The target was a YlxR domain-containing protein from Actinomycetes.

Target sequence: MEPVRTCIGCRQRSEKSALLRVIEVDGRVEPDLSGSAPGRGAWLHPTPECCNEAVKRRAFGRALRAEITNTDTITQRLNG

Starting antibody Fv, with the heavy and light chains each numbered sequentially: VH: EVQLVESGGGLVQPKGSLKLSCAASGFTFSFYNLNWVRQAPGKGLEWVARIIVLGKIVVTYYADSVKDRFTISRDDSQSMLYLQMNNLKTEDTAMYYCVRYEEGYWGQGTSVTVSS VL: DIQMTQSPASLSASVGETVTITCRASGNIDKYLAWFQQKQGKSPQLLVYNANSLADGVPSRFSGSGSGTQYSLKINSLQPEDFGSYYCQHRYFLPFTFGGGTKLEIK

Folding the sequences together gives this model.
Amino acid sequence: MEPVRTCIGCRQRSEKSALLRVIEVDGRVEPDLSGSAPGRGAWLHPTPECCNEAVKRRAFGRALRAEITNTDTITQRLNG
Amino acid sequence: EVQLVESGGGLVQPKGSLKLSCAASGFTFSFYNLNWVRQAPGKGLEWVARIIVLGKIVVTYYADSVKDRFTISRDDSQSMLYLQMNNLKTEDTAMYYCVRYEEGYWGQGTSVTVSS
Amino acid sequence: DIQMTQSPASLSASVGETVTITCRASGNIDKYLAWFQQKQGKSPQLLVYNANSLADGVPSRFSGSGSGTQYSLKINSLQPEDFGSYYCQHRYFLPFTFGGGTKLEIK
């Protein structure tokens, strides 16, 4: 059975291969391009829709259990 | 200095095909998302296609008007962006721009004319 | 899809005047809005991103404002080099649609 994760943007379950893992680094949300960076991660559809919704609802801080002070890196990566 | 240089435009008949290229320099190409935007003669701007690179994952998006006819791709080893255009229509006639939205870099464009 | 309604379509003004161009989105875009200038025969150039942040090298006489669905570009004390076309673009949901443009002409 393929691993399934919940997107923190749209709250839909998807196969892990369709999702981007993100991590917290020094208050920033950053993409985990390897999928295996240590520490707590969260999962996100790599779309502006899901990223912007996660920002609006402050879902990154809740999911990563960290104070998020900067979402510009992830939003630039997906929207820029 | 960031540079984007488009090429491959020209005159083509309806239902024909054309492949556009965009040569990039002055930045680490693999770190940036890229887009094609077009402008019909005397008209406004229309987004066409977008390619996002997230490590091993490549995600592409298309405007409805070109979906299933156009394919955006990239070759990071050569710092090249491409747009394969198939089944061309007269409404595809436009100047085509290669665009890096982050910091607002645009090429000078390559002209495509689809006419019988 | 979110549609951008830009007004006016054309505008005549004299050097030294102040002008305002507006864009209205058909749905909330949360300040994910950019403004571009396009001079005749040239590629567009970024003026403003995120509704109110000036791009590098853009003169301070340009300013952007707005939230929700209503956005404006203001140009104080017009200079001869400011004449041309202006476009807004939202970057909230794909497709990232543009406004219809505003042609700014010398009076």
């Amino acid at each position: 059975m393929e691993p399934v994760r919940t997107c923190i943007g749209c709250r839909q379950r998807s196969e892990k291969s369709a999702l981007l893992r993100v991590i917290e680094v020094d208050g920033r949300v950053e993409p985990d391009l390897s999928g295996s960076a240590p520490g707590r991660g969260a999962w996100l559809h790599p779309t502006p829709e899901c990223c912007n919704e996660a920002v609006k609802r402050r879902a990154f801080g809740r999911a990563l259990r960290a104070e998020i002070t900067n979402t510009d890196t992830i939003t630039q990566r997906l929207n820029g | 200095e960031v540079q984007l240089v488009e090429s491959g435009g020209g005159l083509v008949q309806p239902k024909g095909s054309l492949k556009l290229s965009c040569a990039a320099s002055g930045f680490t190409f693999s770190f940036y998302n890229l887009n094609w935007v077009r402008q019909a003669p005397g008209k406004g701007l229309e987004w066409v296609a977008r390619i996002i690179v997230l490590g091993k994952i490549v995600v592409t998006y298309y405007a409805d008007s070109v979906k299933d006819r156009f394919t955006i791709s990239r070759d990071d080893s050569q710092s090249m962006l491409y747009l394969q255009m198939n089944n061309l229509k007269t409404e595809d006639t436009a100047m085509y721009y290669c665009v890096r939205y982050e910091e607002g870099y645009w090429g000078q464009g390559t002209s495509v004319t689809v006419s019988s | 899809d979110i549609q951008m309604t830009q007004s006016p379509a054309s505008l005549s003004a004299s050097v030294g005047e102040t002008v305002t161009i507006t864009c209205r989105a058909s749905g909330n875009i949360d300040k994910y809005l950019a403004w571009f200038q396009q001079k005749q025969g040239k590629s567009p150039q970024l003026l403003v991103y995120n509704a109110n942040s000036l791009a590098d090298g853009v003169p301070s006489r340009f300013s952007g404002s707005g939230s929700g669905t209503q956005y404006s570009l203001k140009i104080n004390s017009l200079q001869p080099e400011d004449f041309g076309s202006y476009y807004c673009q939202h970057r909230y949901f794909l497709p990232f649609t543009f406004g219809g443009g505003t042609k700014l002409e010398i009076k």

Every structure and outcome here came from computational prediction, and none was measured in an experiment.

The first candidate carried light R91S, in CDR-L3, and came out far behind the starting design in the prediction. Light Arg91 had only grazed the target's Asn79, yet with serine the complex could not be modelled reliably. So slight a contact did not explain the loss. The long side chain may have supported the shape of the binding loops.

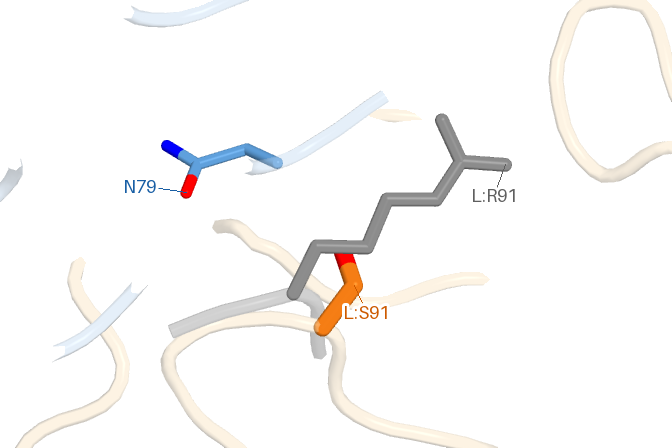
Light R91S beside the target's Asn79, with the old side chain in gray, the new one in orange and target residues in blue. Only one of the repeated predictions is pictured each time, with dashes for its possible hydrogen bonds; the discussion ignores those that don't recur across predictions.

Heavy E102D, in CDR-H3, was predicted to be tolerated, without improving on the parent, the best design so far. Glutamate had rested against the target's Gln76, whereas aspartate, with the same charge and one methylene less, only brushed Gly80. The Gln76 contact apparently contributed little. The starting design remained the parent.

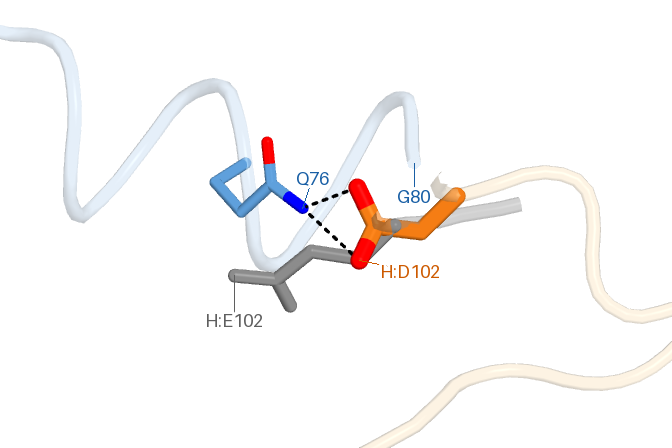
Heavy E102D with the target's Gln76 and Gly80.

Pairing heavy L54F in CDR-H2 with light D30A in CDR-L1 left predicted affinity about the same. Heavy Leu54 had lain against the target's Leu20, Pro46, Arg77 and Leu78, a largely nonpolar patch, and the bigger phenylalanine reached Pro31 and Leu33 as well. Light Asp30 had a marginal contact with the target's Lys56, which alanine lost. Both substitutions might have been neutral, or they might have offset each other. Neither was kept.

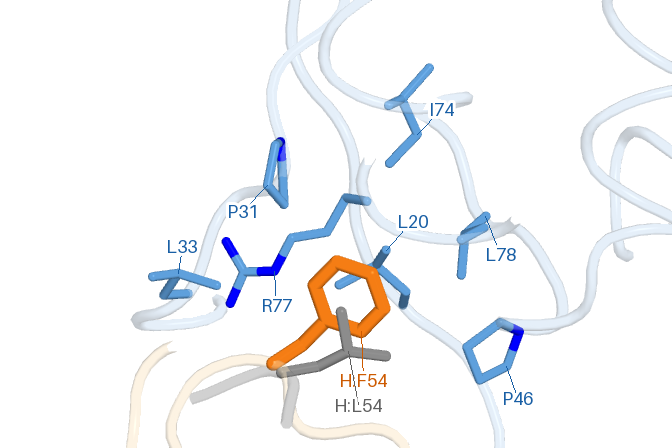
Heavy L54F among the target's Leu20, Pro31, Leu33, Pro46, Arg77 and Leu78.

Light Y32F/R91H, in CDR-L1 and CDR-L3, was predicted to be severely damaging. In the parent, light Tyr32 sat against the target's Asn52 and light Arg91 lay at the edge of Asn79, but the candidate had no dependable binding mode. Phenylalanine lacks tyrosine's hydroxyl, and histidine is shorter than arginine and mostly uncharged. The earlier serine result cast suspicion on position 91, although this pair could not separate the two effects.

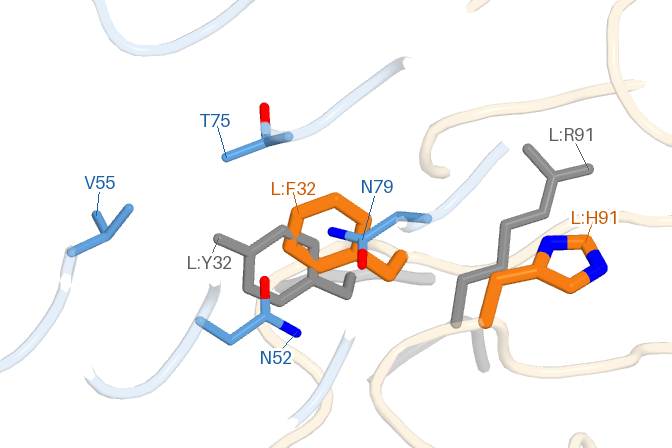
Light Y32F/R91H near the target's Asn52, Val55, Thr75 and Asn79.

With heavy F31L, in CDR-H1, the candidate came out level with the parent in the prediction. The phenylalanine had made only glancing contact with the target's Arg77, and leucine made no consistent contact. The ring seemed dispensable, but another hydrophobic side chain offered nothing new beside a charged residue, so the parent stayed.

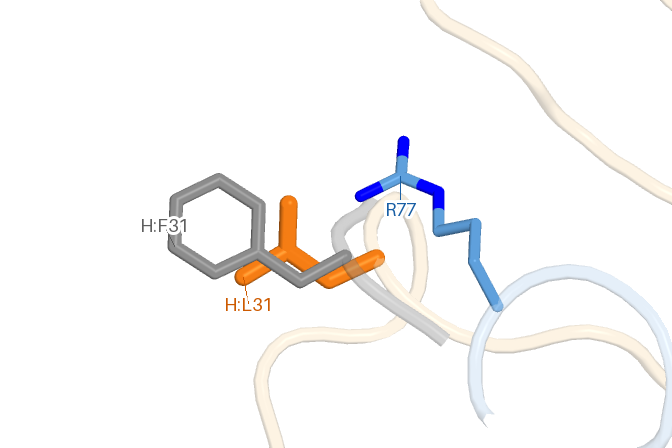
Heavy F31L beside the target's Arg77.

Heavy N33S, also in CDR-H1, made no appreciable difference to predicted binding. Serine's hydroxyl preserved the hydrogen bond that asparagine had made to the backbone of the target's Arg77, although heavy Leu54 lost contact with the target's Leu78. Either small polar side chain could apparently serve that backbone group. Asparagine was retained.

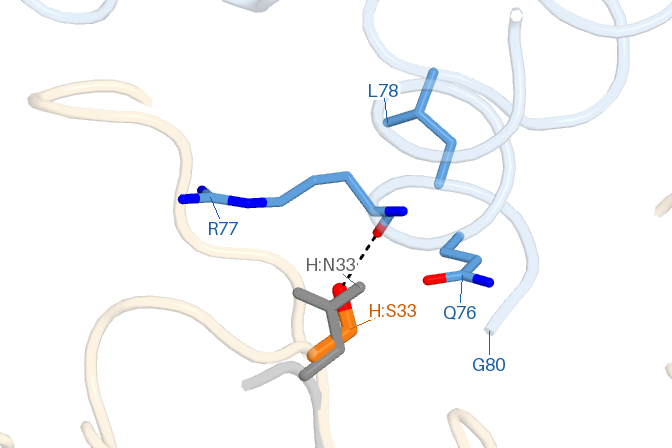
Heavy N33S with the target's Gln76, Arg77, Leu78 and Gly80.

Predicted affinity increased with heavy F31D. Where phenylalanine had scarcely reached the target's Arg77, the aspartate residue hydrogen-bonded to it through its own backbone. Heavy Asn33 also gained a bond to the Arg77 side chain, and heavy Leu54 reached the target's Leu33. No salt bridge appeared, but a negative charge near the arginine may have helped to position it, which leucine could not have done. This candidate became the parent.

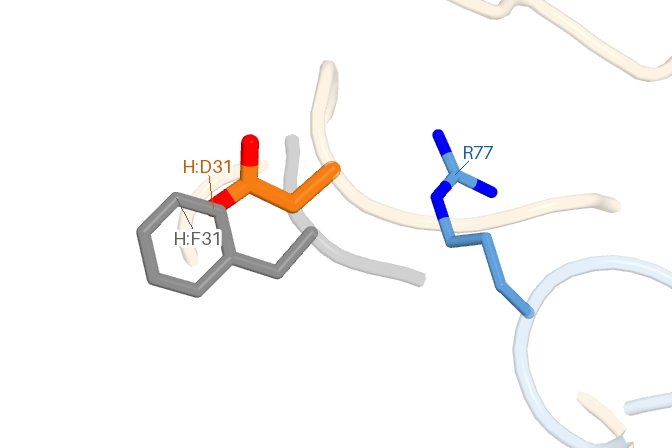
Heavy F31D beside the target's Arg77.

Heavy L54R/E102R gave a much poorer predicted binder, with no convincing placement on the target. Heavy Leu54 had been nestled against the target's Leu20, Leu33, Pro46 and Arg77, while heavy Glu102 only skirted Gln76 and Gly80. One substitution put a charge where a nonpolar patch had been covered, and the other reversed a charge near the end of the target chain. Either could have been unfavorable so close to Arg77.

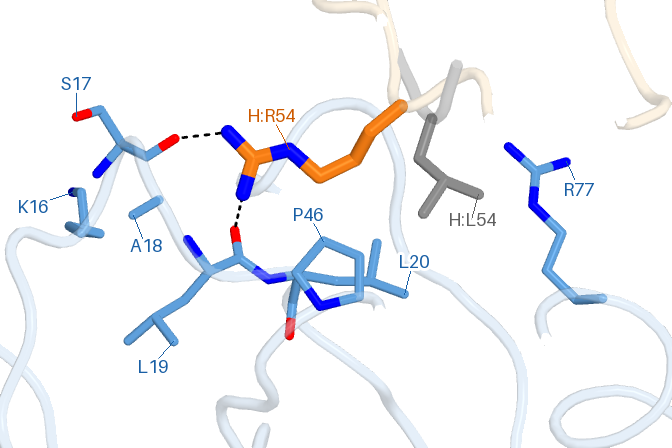
Heavy L54R with the target's Ala18, Leu19, Leu20, Pro46 and Arg77.

On its own, heavy L54F was predicted to weaken binding. The ring kept leucine's partners and added the target's Pro31 and Leu78, but heavy Asn33 lost its bond to the Arg77 side chain. Wider contact had not meant a better fit, perhaps because the rigid ring shifted the way the two proteins met. The parent kept its leucine.

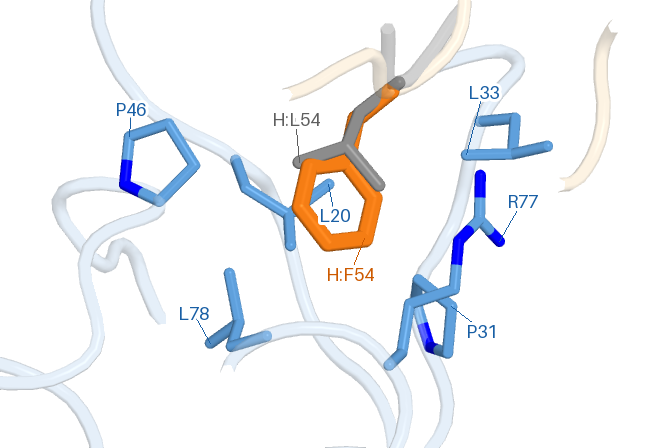
Heavy L54F among the target's Leu20, Pro31, Leu33, Pro46, Arg77 and Leu78.

Heavy I57L in CDR-H2, together with light F93N in CDR-L3, came out ahead in the prediction. Isoleucine had leaned on the target's Leu20, and leucine, which branches farther from the backbone, covered Ala18 and Pro46 too. Light Asn93 lay against the target's Glu49 as phenylalanine had, offering a polar group to a charged neighbor. Meanwhile, heavy Asp31 lost its backbone bond to the target's Arg77, and heavy Leu54 left Pro46. Both substitutions made chemical sense, but neither could be credited alone, and both entered the new parent.

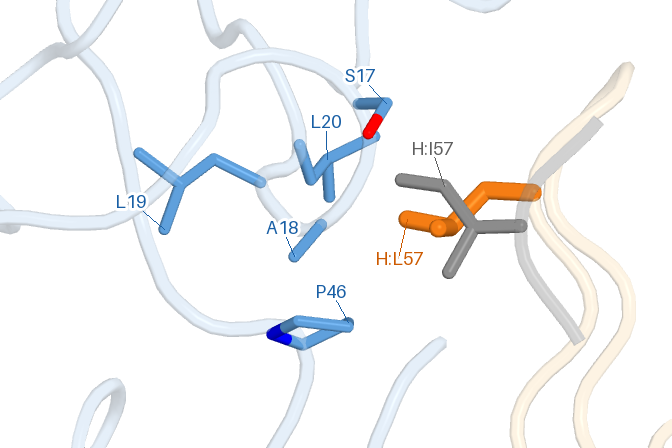
Heavy I57L with the target's Ser17, Ala18, Leu19, Leu20 and Pro46.

In this background, light R91S sharply decreased predicted affinity. The parent's light Arg91 now hydrogen-bonded through its backbone to the target's Asn79, and with serine no trustworthy complex emerged. Serine has the same backbone atoms, so the arginine side chain was probably needed to hold the loop in position.

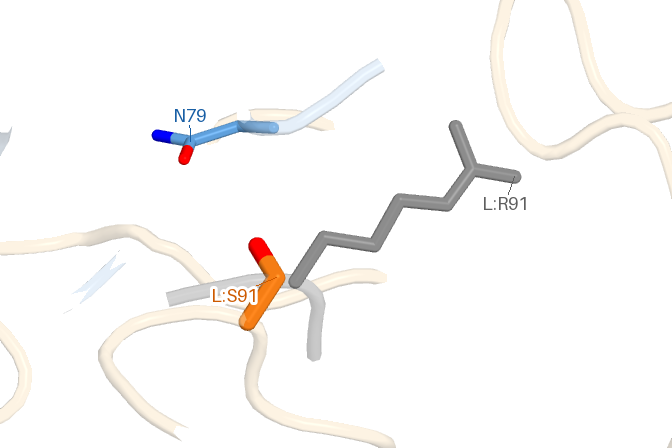
Light R91S beside the target's Asn79.

Heavy L54F/L57I fell far behind the parent in the prediction. Phenylalanine gained the target's Pro31, Pro46 and Leu78 while giving up Leu33, and the restored isoleucine withdrew from Ala18 and Pro46 to touch only Leu20. Heavy Asn33 lost its bond to the target's Arg77 side chain, and heavy Tyr61, in the framework, lost its bond to the Pro46 backbone. Light Tyr32 regained the target's Asn52. The two CDR-H2 positions shared one patch, and changing both may have unsettled the hydrogen bonds around it.

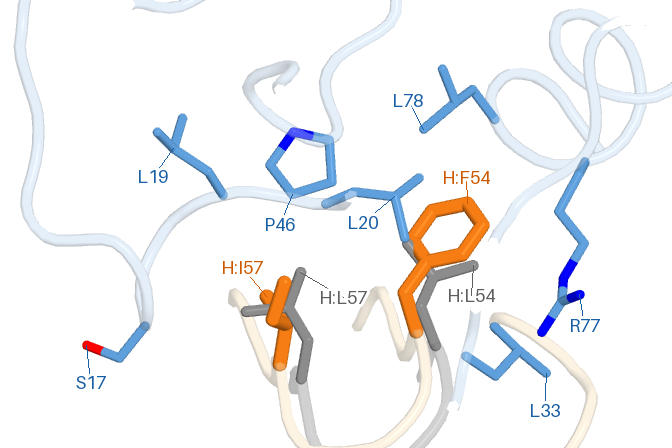
Heavy L54F/L57I with the target's Leu19, Leu20, Leu33, Pro46, Arg77 and Leu78.

Light Y92G, in CDR-L3, yielded a poorer predicted binder. Tyrosine had both pressed against the target's Asn52 and hydrogen-bonded to it through its backbone, and glycine kept only the bond. New contacts of heavy Leu54 with the target's Leu78 and of light Tyr32 with Asn52 did not compensate. The lost ring surface, glycine's flexibility or both could account for the decline.

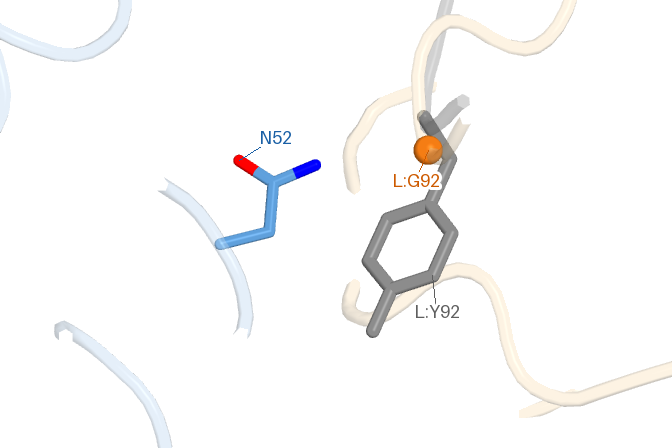
Light Y92G beside the target's Asn52.

Heavy Y101F, in CDR-H3, was predicted to be advantageous. Tyrosine had lightly touched the target's Asn79 and Gly80, and phenylalanine just reached Gly80. The contacts offered no clear explanation. The hydroxyl had made no hydrogen bond to the target, so removing it may have spared the cost of stripping water from an unpaired polar group. The substitution was carried forward.

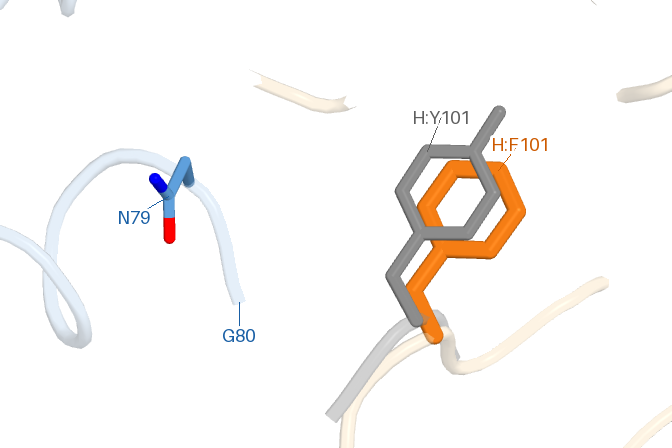
Heavy Y101F with the target's Asn79 and Gly80.

Predicted affinity decreased with light L94S, in CDR-L3. Serine kept the backbone hydrogen bond to the target's Glu49 but lost leucine's contact with Pro48. Heavy Tyr61 also let go of the target's Pro46 backbone and Thr47, and heavy Arg50 came away from Asn79. Heavy Ser30 gained a backbone bond to the target's Arg77 and heavy Leu57 reached Leu19, without making up the difference. A nonpolar side chain against the proline ring seemed to steady contacts across both chains.

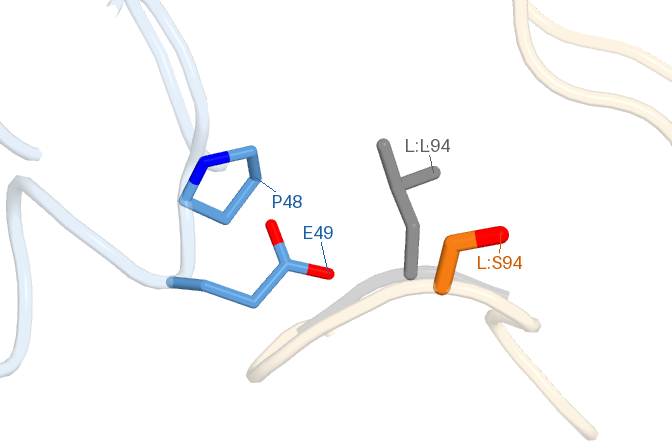
Light L94S with the target's Pro48 and Glu49.

Heavy I52V in CDR-H2, combined with light R91S, was predicted to weaken binding greatly. Isoleucine had been on the fringe of the target's Pro46, Arg77 and Leu78, and the smaller valine made no lasting contact. Light Ser91 lost the backbone bond to the target's Asn79 and only grazed that residue and Pro48. Heavy Asn33 lost its bond to the Arg77 side chain, and heavy Arg50 its contact with Asn79. Since R91S alone had been so damaging in earlier predictions, little could be concluded about the valine.

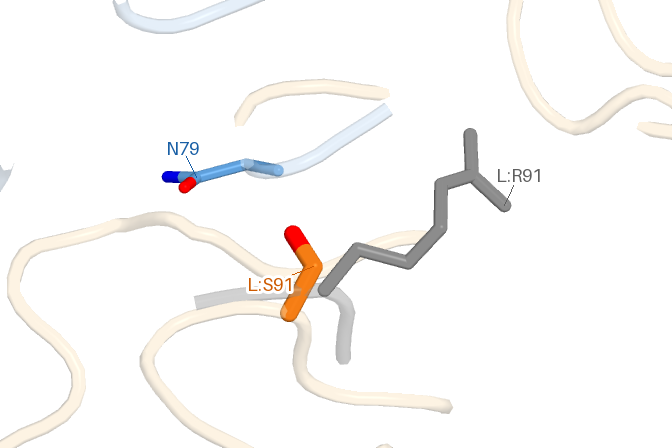
Light R91S beside the target's Asn79.

The candidate with heavy N33F and light N93A came out behind in the prediction. Heavy Asn33 had hydrogen-bonded to both the backbone and the side chain of the target's Arg77, whereas phenylalanine could only lie against Arg77 and Leu78. Heavy Val53 and Leu54 also lost their hold on Arg77, and heavy Arg50 left the target's Asn79, while heavy Glu102 settled against Gly80. Light Ala93 still met the target's Glu49. The disruption pointed toward the heavy substitution, though its effect was not isolated.

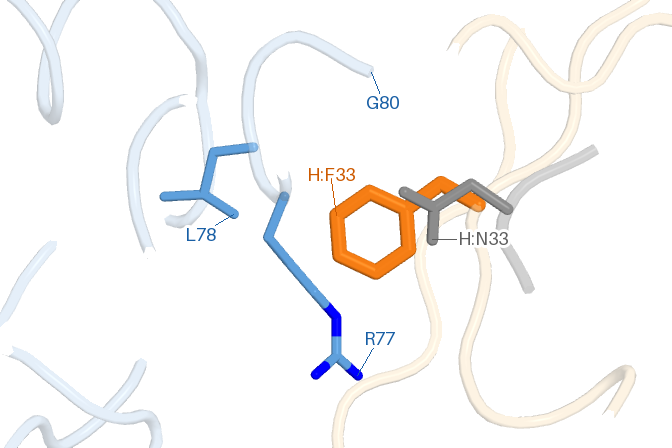
Heavy N33F with the target's Arg77, Leu78 and Gly80.

Heavy L54F, made alone in the current parent, lowered predicted affinity. Phenylalanine added the target's Pro31, Pro46 and Leu78 to leucine's Leu20, Leu33 and Arg77, and heavy Glu102 gained contact with Gln76. This time heavy Asn33 kept its bonds, so their loss could not be the general explanation, and the contacts alone did not account for the result. Leucine's shape may simply have suited the patch better.

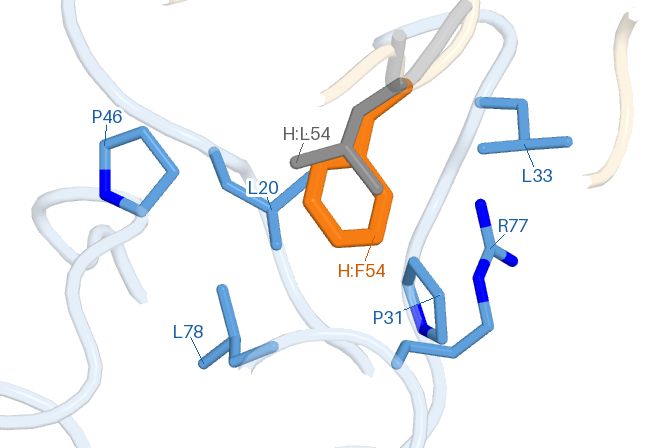
Heavy L54F among the target's Leu20, Pro31, Leu33, Pro46, Arg77 and Leu78.

The best design overall carried heavy F31D/I57L/Y101F and light F93N. It was a far better predicted binder than the starting design, and its interface was modelled with confidence.

Final sequences: VH: EVQLVESGGGLVQPKGSLKLSCAASGFTFSDYNLNWVRQAPGKGLEWVARIIVLGKLVVTYYADSVKDRFTISRDDSQSMLYLQMNNLKTEDTAMYYCVRFEEGYWGQGTSVTVSS VL: DIQMTQSPASLSASVGETVTITCRASGNIDKYLAWFQQKQGKSPQLLVYNANSLADGVPSRFSGSGSGTQYSLKINSLQPEDFGSYYCQHRYNLPFTFGGGTKLEIK

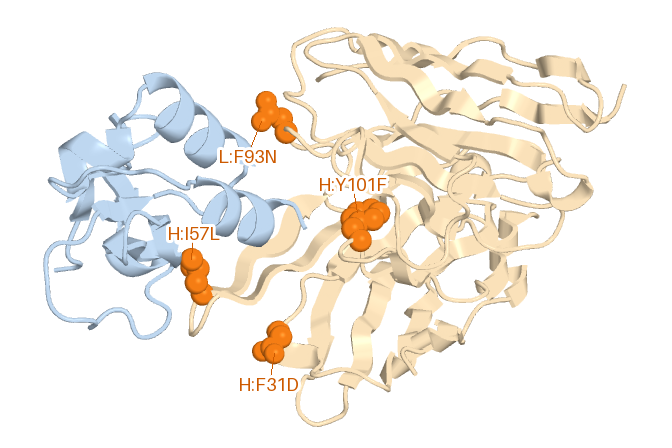
The whole final complex, with the target in pale blue, the binder in pale orange and the side chains that differ from the start as orange spheres.

The predictions favored a binder that met the target's stretch from Arg77 to Gly80 with hydrogen bonds. Heavy Asn33 and the backbone of heavy Val53 held Arg77, heavy Arg50 bonded to the Leu78 and Gly80 backbones, and the backbone of light Arg91 engaged Asn79. Heavy position 33 suited a small polar residue, and heavy 31 did better with aspartate than with a hydrophobic one. Heavy 101 preferred phenylalanine to tyrosine, and heavy 102 accepted either acidic residue.

The target's patch around Ala18, Leu20, Leu33 and Pro46 was best served in the models by aliphatic side chains: heavy Leu54, Leu57 and Val59, with heavy Tyr61 bonding to the Pro46 backbone. The target's Pro48 took the nonpolar light Leu94 and Phe96, while Glu49 and Asn52 took backbone bonds from CDR-L3, with the ring of light Tyr92 against Asn52. The advantage of heavy Leu57 and light Asn93 was seen only as a pair.

Above all, the predictions argued against replacing light Arg91, however modest its contacts looked. They also disfavored trimming light Tyr92 or Leu94, and enlarging heavy Leu54 to phenylalanine, which touched more of the target without ever coming out ahead. Arginine at heavy 54 and 102 and phenylalanine at heavy 33 were suspect too, although each had appeared only alongside another substitution.